# Exploring a Minibinder Interface on MlaD, One Mutation at a Time

The surface covered here belongs to MlaD, a subunit of an ABC-type transporter, from Actinomadura. Two target helices and the loop joining them form a strip that is crowded with charge. Arginines gather toward one end, acids line the loop and its flanks, and small alanines leave a few greasy patches between them. The binder is a 63-residue minibinder that lays its third helix along this strip, with help from its first helix and a few loop residues.

Every structure and every outcome below is a plausible estimate computed by a structure prediction model; nothing has been measured at the bench.

Target sequence: MSQNDDYRINITGNVSGQVGSGRNVHQTQNVGAARADEVTAALDRLEDLLRRHADRLAEADRATRDVEALRRELQEPDPDPEALRDTTGRLARRVAGVTVLVEAVNGLTALLGLGG

Starting binder: SFDESIARLRDELEREGLREALRRFDRADDDRRHYAAIPYRRGLRRRPDEAVREAARFLLNYD

Predicted starting complex, target first:
Amino acid sequence: MSQNDDYRINITGNVSGQVGSGRNVHQTQNVGAARADEVTAALDRLEDLLRRHADRLAEADRATRDVEALRRELQEPDPDPEALRDTTGRLARRVAGVTVLVEAVNGLTALLGLGG
Amino acid sequence: SFDESIARLRDELEREGLREALRRFDRADDDRRHYAAIPYRRGLRRRPDEAVREAARFLLNYD
């Protein structure tokens, strides 16, 4: 079989080692800092989207508090994985009727490594 | 679990005589109890002797 196809990441992967191009990652990336910036941006976007769509949510205030709780926990040096998982699950349930919010929460969950 | 942390937090609020925080805890909905358990669990990891007072401060100031 060929091997370069992994780089379409078709491995399926998504993961290290492959990507939809013919080159794989050989750079030493410091993902921690970039991920922290992405997490902050995702939280900011979620808050803005929650404000824009508050009238479509029965629990918009609670969803906003979920985002605030996530932000506070992520600022700690030792974030509690159960707190993150529980809070994102509550947030996801509260926004389930609004597709753009569902997609934003899913993206945040992926950035946090909670979905797998 | 979070449920065990929530139950223990309530017991400690009562035992420490933190009556206003306990009252807010008992009147809170399930979400606020979970949110109070987060700083409580963090306190247990960092300064266990102060964990319940940190959670009480959360209950008094966040609502």
């Amino acid at each position: 079989m060929s091997q370069n196809d992994d780089y379409r990441i078709n491995i399926t992967g998504n993961v290290s080692g492959q990507v939809g191009s013919g080159r794989n990652v050989h750079q030493t990336q410091n993902v921690g800092a970039a991920r922290a910036d992405e997490v902050t941006a995702a939280l900011d976007r979620l808050e803005d989207l929650l404000r824009r769509h508050a009238d479509r949510l029965a629990e918009a205030d609670r969803a906003t508090r979920d985002v605030e709780a996530l932000r506070r926990e992520l600022q700690e040096p030792d974030p509690d994985p159960e707190a993150l998982r529980d809070t994102t699950g509550r947030l996801a349930r509260r926004v389930a009727g609004v597709t753009v919010l569902v997609e934003a929460v899913n993206g945040l969950t992926a950035l946090l490594g909670l979905g797998g | 679990s979070f449920d065990e942390s929530i139950a223990r937090l309530r017991d400690e609020l009562e035992r420490e005589g933190l009556r206003e925080a306990l009252r807010r805890f008992d009147r809170a909905d399930d979400d606020r109890r979970h949110y109070a358990a987060i700083p409580y669990r963090r306190g247990l990891r960092r300064r266990p002797d102060e964990a319940v007072r940190e959670a009480a401060r959360f209950l008094l100031n966040y609502d």

In the starting design, the binder's D29 and D31 face target arginines, while its R41, R42, R45 and R46 face target acids. The binder's F2, H34, Y35 and I38 supply most of the packing. Each trial changes the best design so far, called the baseline.

1. Q: What does H34F do in the middle of the binder's third helix? The old histidine packs on the target's D86 and R90 and hydrogen-bonds to R90. A: The mutation is predicted to improve binding, and F34 joins the baseline. The new ring packs on the target's D86, T87 and R90, and the binder's D30 gains a salt bridge with R90. A likely reason is that a greasier aromatic ring makes fuller packing here, outweighing the lost hydrogen bond.

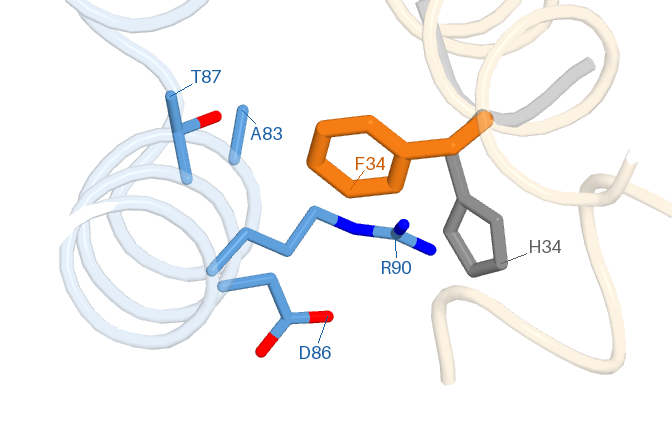
H34F in close-up, with the old side chain in gray, the new one in orange and the target's A83, D86, T87 and R90 in blue. Throughout, dashed lines are the polar contacts of just the one model drawn; only those that persist from model to model count as bonds in the text.

2. Q: Can the binder's R42 be reduced to glycine, R42G? The arginine forms salt bridges with the target's E73 and E76 and packs on E76. A: This ranks far worse, so R42 stays. The model no longer settles on a trustworthy placement for the binder, leaving no new contacts to read. Glycine has no side chain to offer the two acids, which probably accounts for much of the loss.

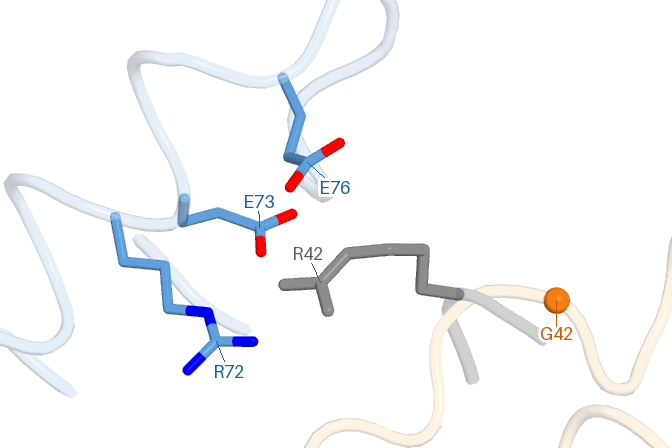
R42G laid onto the earlier design's pose, near the target's R72, E73 and E76.

3. Q: What follows from F34W together with R46N? The binder's F34 packs on the target's D86, T87 and R90, while its R46 makes salt bridges with E76 and D78. A: A large predicted loss; the baseline is unchanged. The docked arrangement becomes uncertain. Tryptophan is bulkier than phenylalanine, and asparagine lacks arginine's charge, so either could contribute, but the pair cannot be separated.

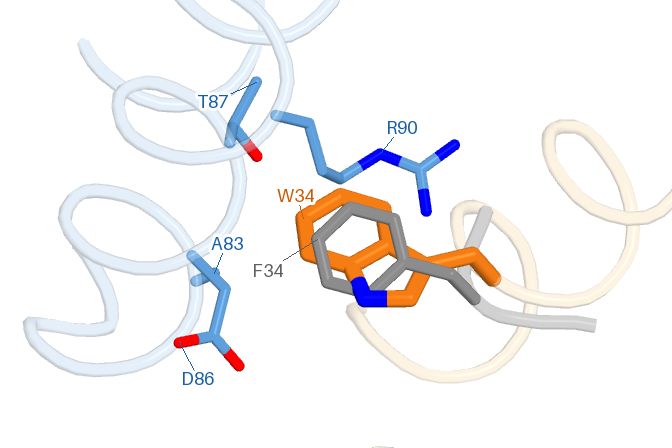
F34W in close-up, with the target's A83, D86, T87 and R90.

4. Q: How does the interface respond to I38L plus D63R? The binder's I38 packs on the target's A83, and its D63, near the chain's end, only grazes R65. A: The pair ranks better and is carried forward. L38 still packs on A83 and R63 still only grazes R65. Elsewhere, the binder's Y35 gains a hydrogen bond to the backbone of the target's R62, while two like-charge approaches appear: the binder's D31 to E59 and its R32 to R62. These contacts do not clearly explain the gain, nor say which mutation matters.

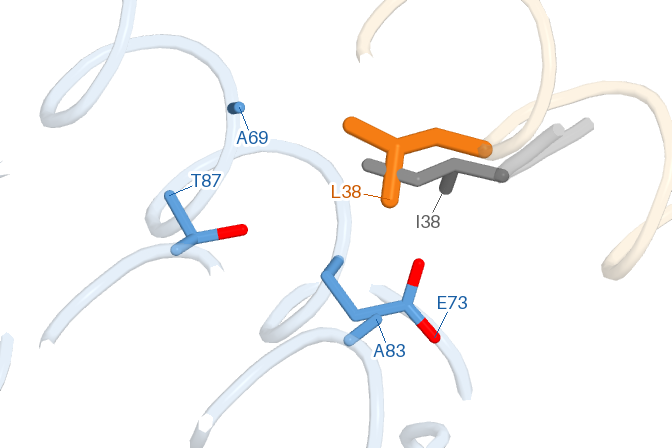
I38L in close-up, with the target's A69, E73, A83 and T87.

5. Q: Do aromatic residues suit two charged positions, in D30F with R41Y? The binder's D30 has a salt bridge with the target's R90, and its R41 has salt bridges with D80 and E82 and packs on E82. A: The double mutation is predicted to be strongly deleterious, and the baseline keeps both charges. No dependable binding pose emerges. Both replacements are uncharged, so lost charge pairing is a reasonable suspect, though its share at each position is unknown.

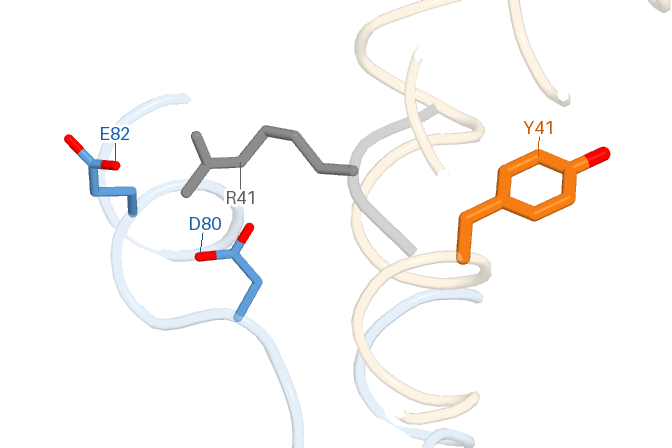
R41Y laid onto the earlier design's pose, beside the target's D80 and E82.

6. Q: What if the binder's R32 becomes valine, R32V? The arginine sits close to the target's R62, positive facing positive. A: A predicted gain, and V32 enters the baseline. The valine makes only slight contact with R62, while the binder's Y35 now packs on that same arginine. Relief from like-charge repulsion is the probable benefit, since V32 itself adds little contact.

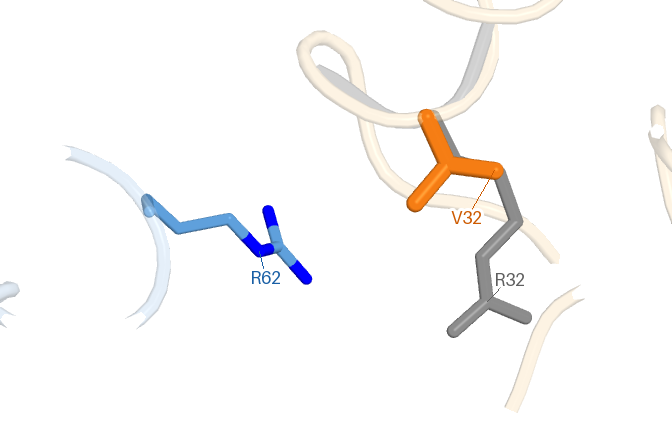
R32V in close-up, with the target's R62.

7. Q: How much depends on the hydroxyl of the binder's Y35, removed by Y35F? The tyrosine hydrogen-bonds to the target's D66 and to the backbone of R62, and packs on R62 and R65. A: Binding is predicted to be badly impaired, so Y35 remains. The variant has no reliably modelled interface. Phenylalanine keeps the aromatic ring but cannot make the side-chain hydrogen bonds, which points to their importance.

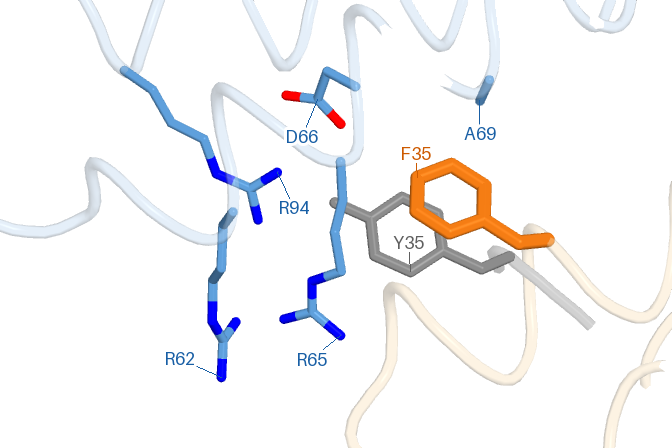
Y35F in close-up, with the target's R62, R65, D66, A69 and R94.

8. Q: Is a smaller greasy residue enough at position 34, as in F34V? The binder's F34 packs on the target's D86, T87 and R90. A: It ranks worse, a plain loss rather than a collapse, and F34 stays. V34 makes only light contact with D86 and R90. The binder's D30 loses its salt bridge with R90, and its D31 loses its packing on R62 and its approach to E59. In partial exchange, the binder's F2 packs on D86, and its D29 packs on R62 and pairs with R65. Valine is probably too small to fill the space the ring occupied.

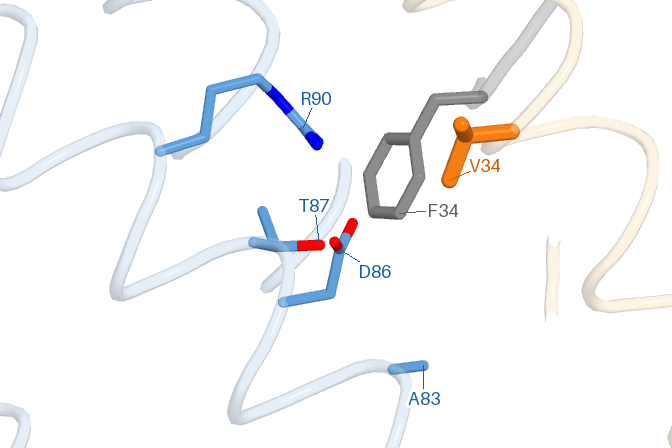
F34V in close-up, with the target's A83, D86, T87 and R90.

9. Q: What becomes of the centre of the helix with F34M and Y35A together? The binder's F34 covers the target's D86, T87 and R90; its Y35 packs on R62 and R65 and hydrogen-bonds to D66 and the R62 backbone. A: Another large predicted loss, leaving the baseline alone. The model cannot place this variant with assurance. Alanine removes both the ring and the hydroxyl of Y35, a likely contributor, but the effect of F34M is not isolated.

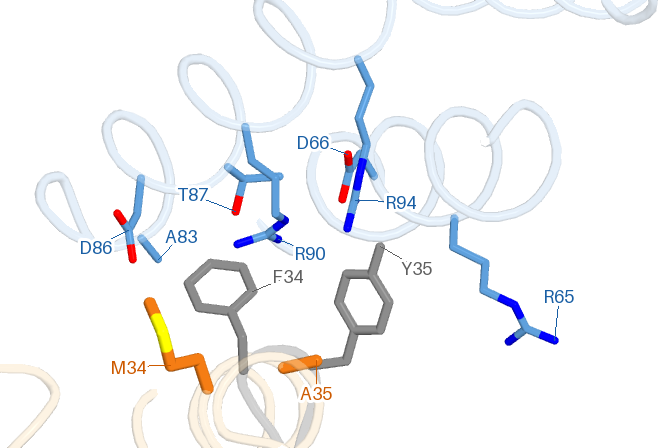
F34M and Y35A in close-up, with the target's R65, D66, A83, D86, T87, R90 and R94.

10. Q: How do D29E and L38S fare as a pair? The binder's D29 has a salt bridge with the target's R62, and its L38 packs on A83. A: They rank far worse and are not kept. The predicted complex loses its definition. Glutamate preserves the negative charge but is longer, whereas serine is smaller and more polar than leucine. The poorer match to A83 may matter, though this trial cannot assign the blame.

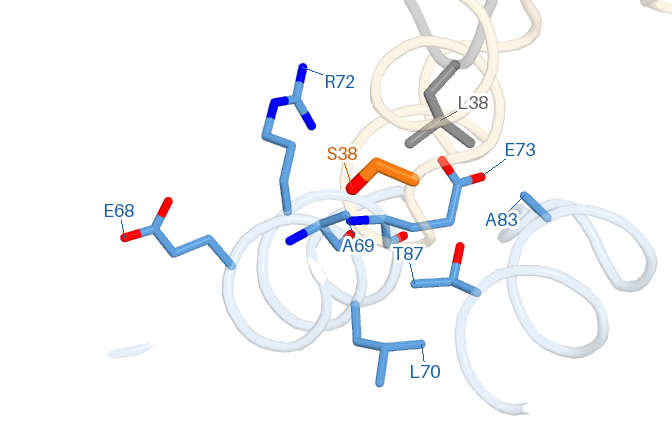
L38S laid onto the earlier design's pose, near the target's E68, A69, L70, R72, E73, A83 and T87.

11. Q: Could an acid serve at position 34, as in F34D? The binder's phenylalanine packs on the target's D86, T87 and R90, so both an acid and a base are close by. A: The mutation is predicted to be severely deleterious, and F34 is retained. There is no well-supported pose to inspect. Aspartate gives up the greasy ring and brings negative charge near D86, and the nearby R90 evidently does not compensate in the prediction.

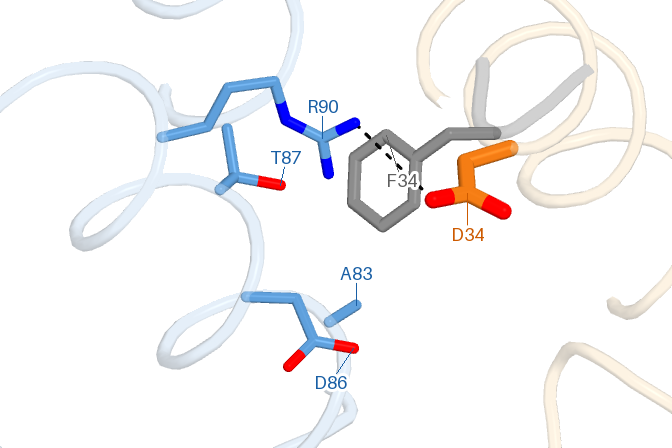
F34D in close-up, with the target's A83, D86, T87 and R90.

12. Q: What happens with F2R and R42E together? The binder's F2 packs on the target's E82 and A83, and its backbone hydrogen-bonds to E82. The binder's R42 has a salt bridge with E73 and packs on R72, E73 and E76, despite its like charge near R72. A: Binding is predicted to suffer greatly; both old residues stay. The interface cannot be read with any certainty. Placing a glutamate near E73 and E76 would set like charges together, a plausible cause, but F2R may also contribute.

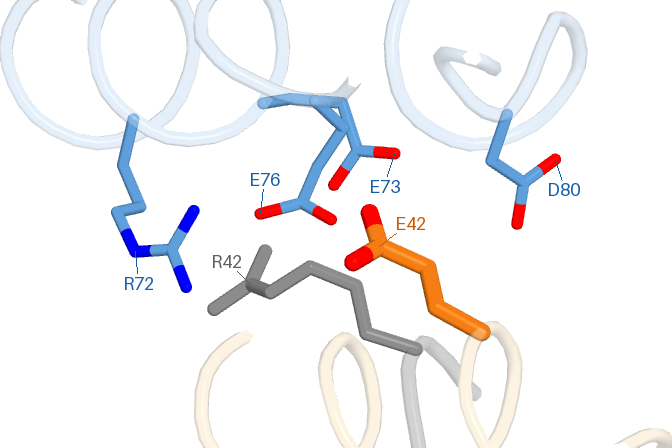
R42E laid onto the earlier design's pose, near the target's R72, E73, E76 and D80.

13. Q: Can D31L and Y35N replace an acid and an aromatic side by side on the target's arginines? The binder's D31 has salt bridges with R62, R90 and R94 and packs on R62, though it also lies near E59. Its Y35 packs on R62 and R65 and hydrogen-bonds to D66 and the R62 backbone. A: The pair ranks far worse, and the baseline stands. Confidence in the docked pose disappears. Leucine cannot pair with the arginines, and asparagine has no aromatic ring; the two effects remain entangled.

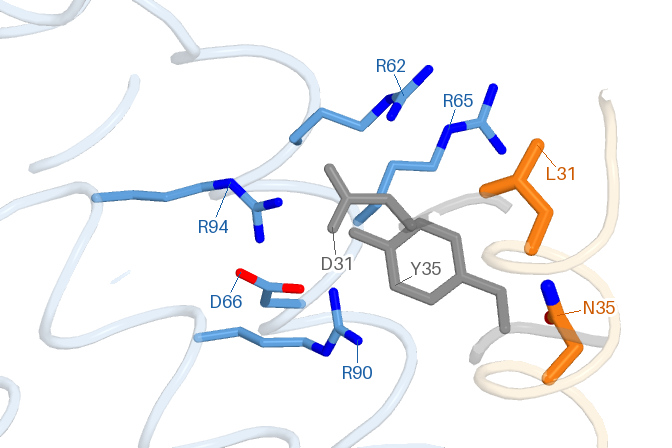
D31L and Y35N laid onto the earlier design's pose, near the target's R62, R65, D66, R90 and R94.

14. Q: What do F2M and Y62W change at the edges of the interface? The binder's F2 packs on the target's E82 and A83, with a backbone hydrogen bond to E82, while its Y62 packs on R65. A: Together they are predicted to be beneficial, and both are carried forward. M2 now packs on A83 and D86 without that backbone hydrogen bond, W62 still packs on R65, and the binder's Y35 no longer packs on R62. The contact list does not account for the improvement or divide the credit.

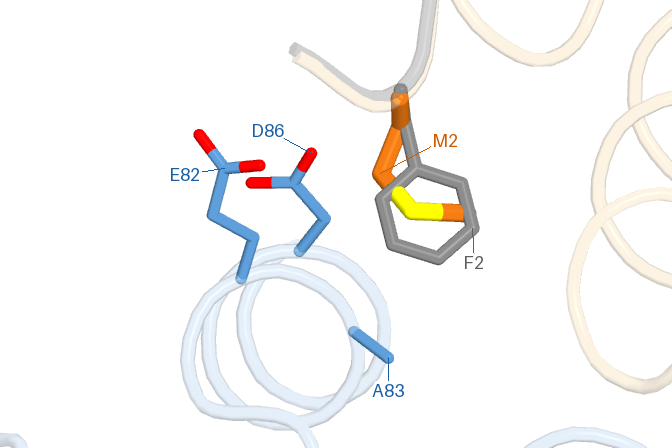
F2M, with the old binder laid onto the new pose, near the target's E82, A83 and D86.

15. Q: Does M2L alter the binder's first helix? The methionine packs on the target's A83 and D86. A: It is predicted to be neutral, so the baseline keeps M2. L2 packs on E82 and D86, and its backbone hydrogen-bonds to D86. Both side chains are flexible and greasy, which may be why the exchange matters so little.

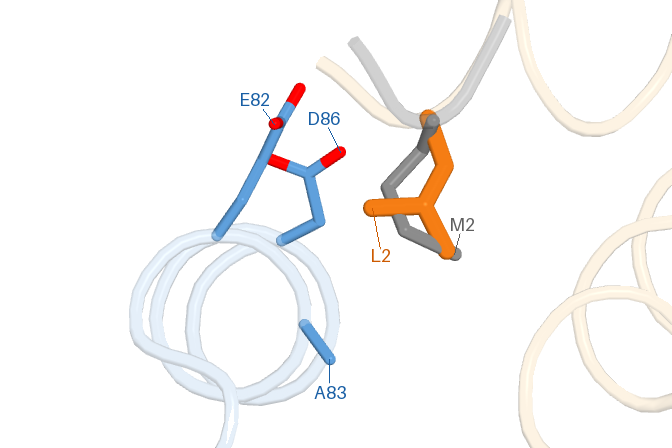
M2L in close-up, with the target's E82, A83 and D86.

16. Q: Can an aromatic ring stand in for the binder's R45, as in R45F? The arginine has salt bridges with the target's E73, D78 and D80 and hydrogen-bonds to the backbone of D78. A: The model predicts a heavy loss, and R45 stays. No firm binding arrangement remains. Phenylalanine has no positive charge to answer this cluster of acids, the likeliest reason for the drop.

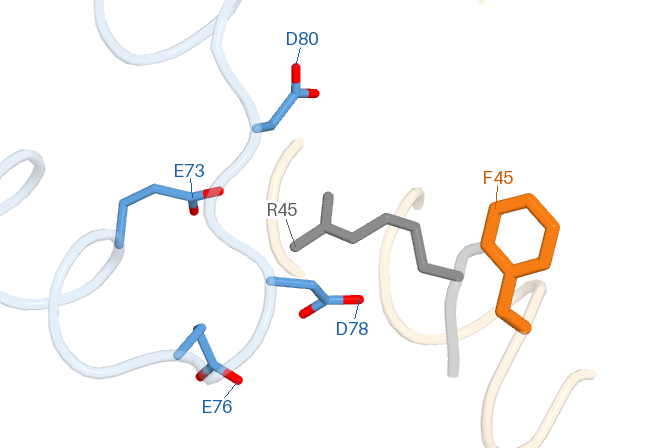
R45F in close-up, with the target's E73, E76, D78 and D80.

The best design is therefore the baseline set in trial 14. It carries H34F, I38L, D63R, R32V, F2M and Y62W, and it ranks far better than the start, with a confidently predicted interface.

Final binder: SMDESIARLRDELEREGLREALRRFDRADDDVRFYAALPYRRGLRRRPDEAVREAARFLLNWR

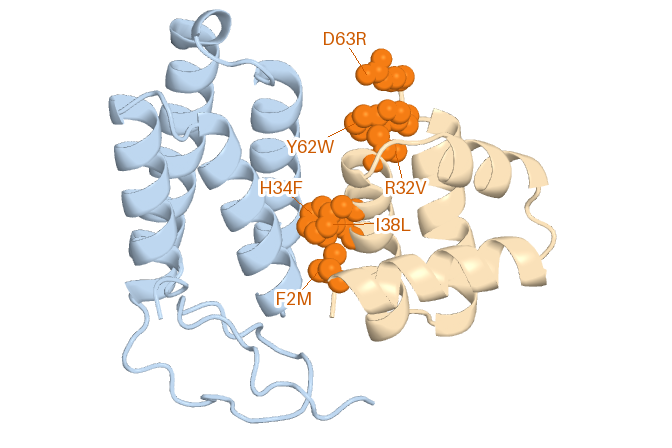
The whole final complex, with the target in pale blue, the binder in pale orange and the side chains that differ from the start as orange spheres.

What does this target want from a binder? The predictions favor a helix whose charges mirror the strip beneath it. Opposite the target's acids, they favor arginine at binder positions 42 and 45, where R42G and R45F each rank far worse alone. R41 and R46 fit the same pattern, but were changed only in pairs. Opposite the target's arginines, D29, D30 and D31 look well suited, with the same caution.

Between these charged ends, position 34 favors phenylalanine: histidine, valine and aspartate all rank lower, while tryptophan and methionine were tried only alongside other mutations. Position 35 favors tyrosine, with its hydroxyl as well as its ring. Position 38 seems to suit a greasy residue, and position 2 accepts methionine or leucine about equally. W62 sits in the best design, but its own contribution is unresolved, as is that of R63.

The predictions advise against losing the arginines that face the acids, stripping the hydroxyl from Y35, or putting a small or acidic residue at position 34. They also favor valine over arginine at position 32, beside the target's R62: charge helps here when it meets its opposite.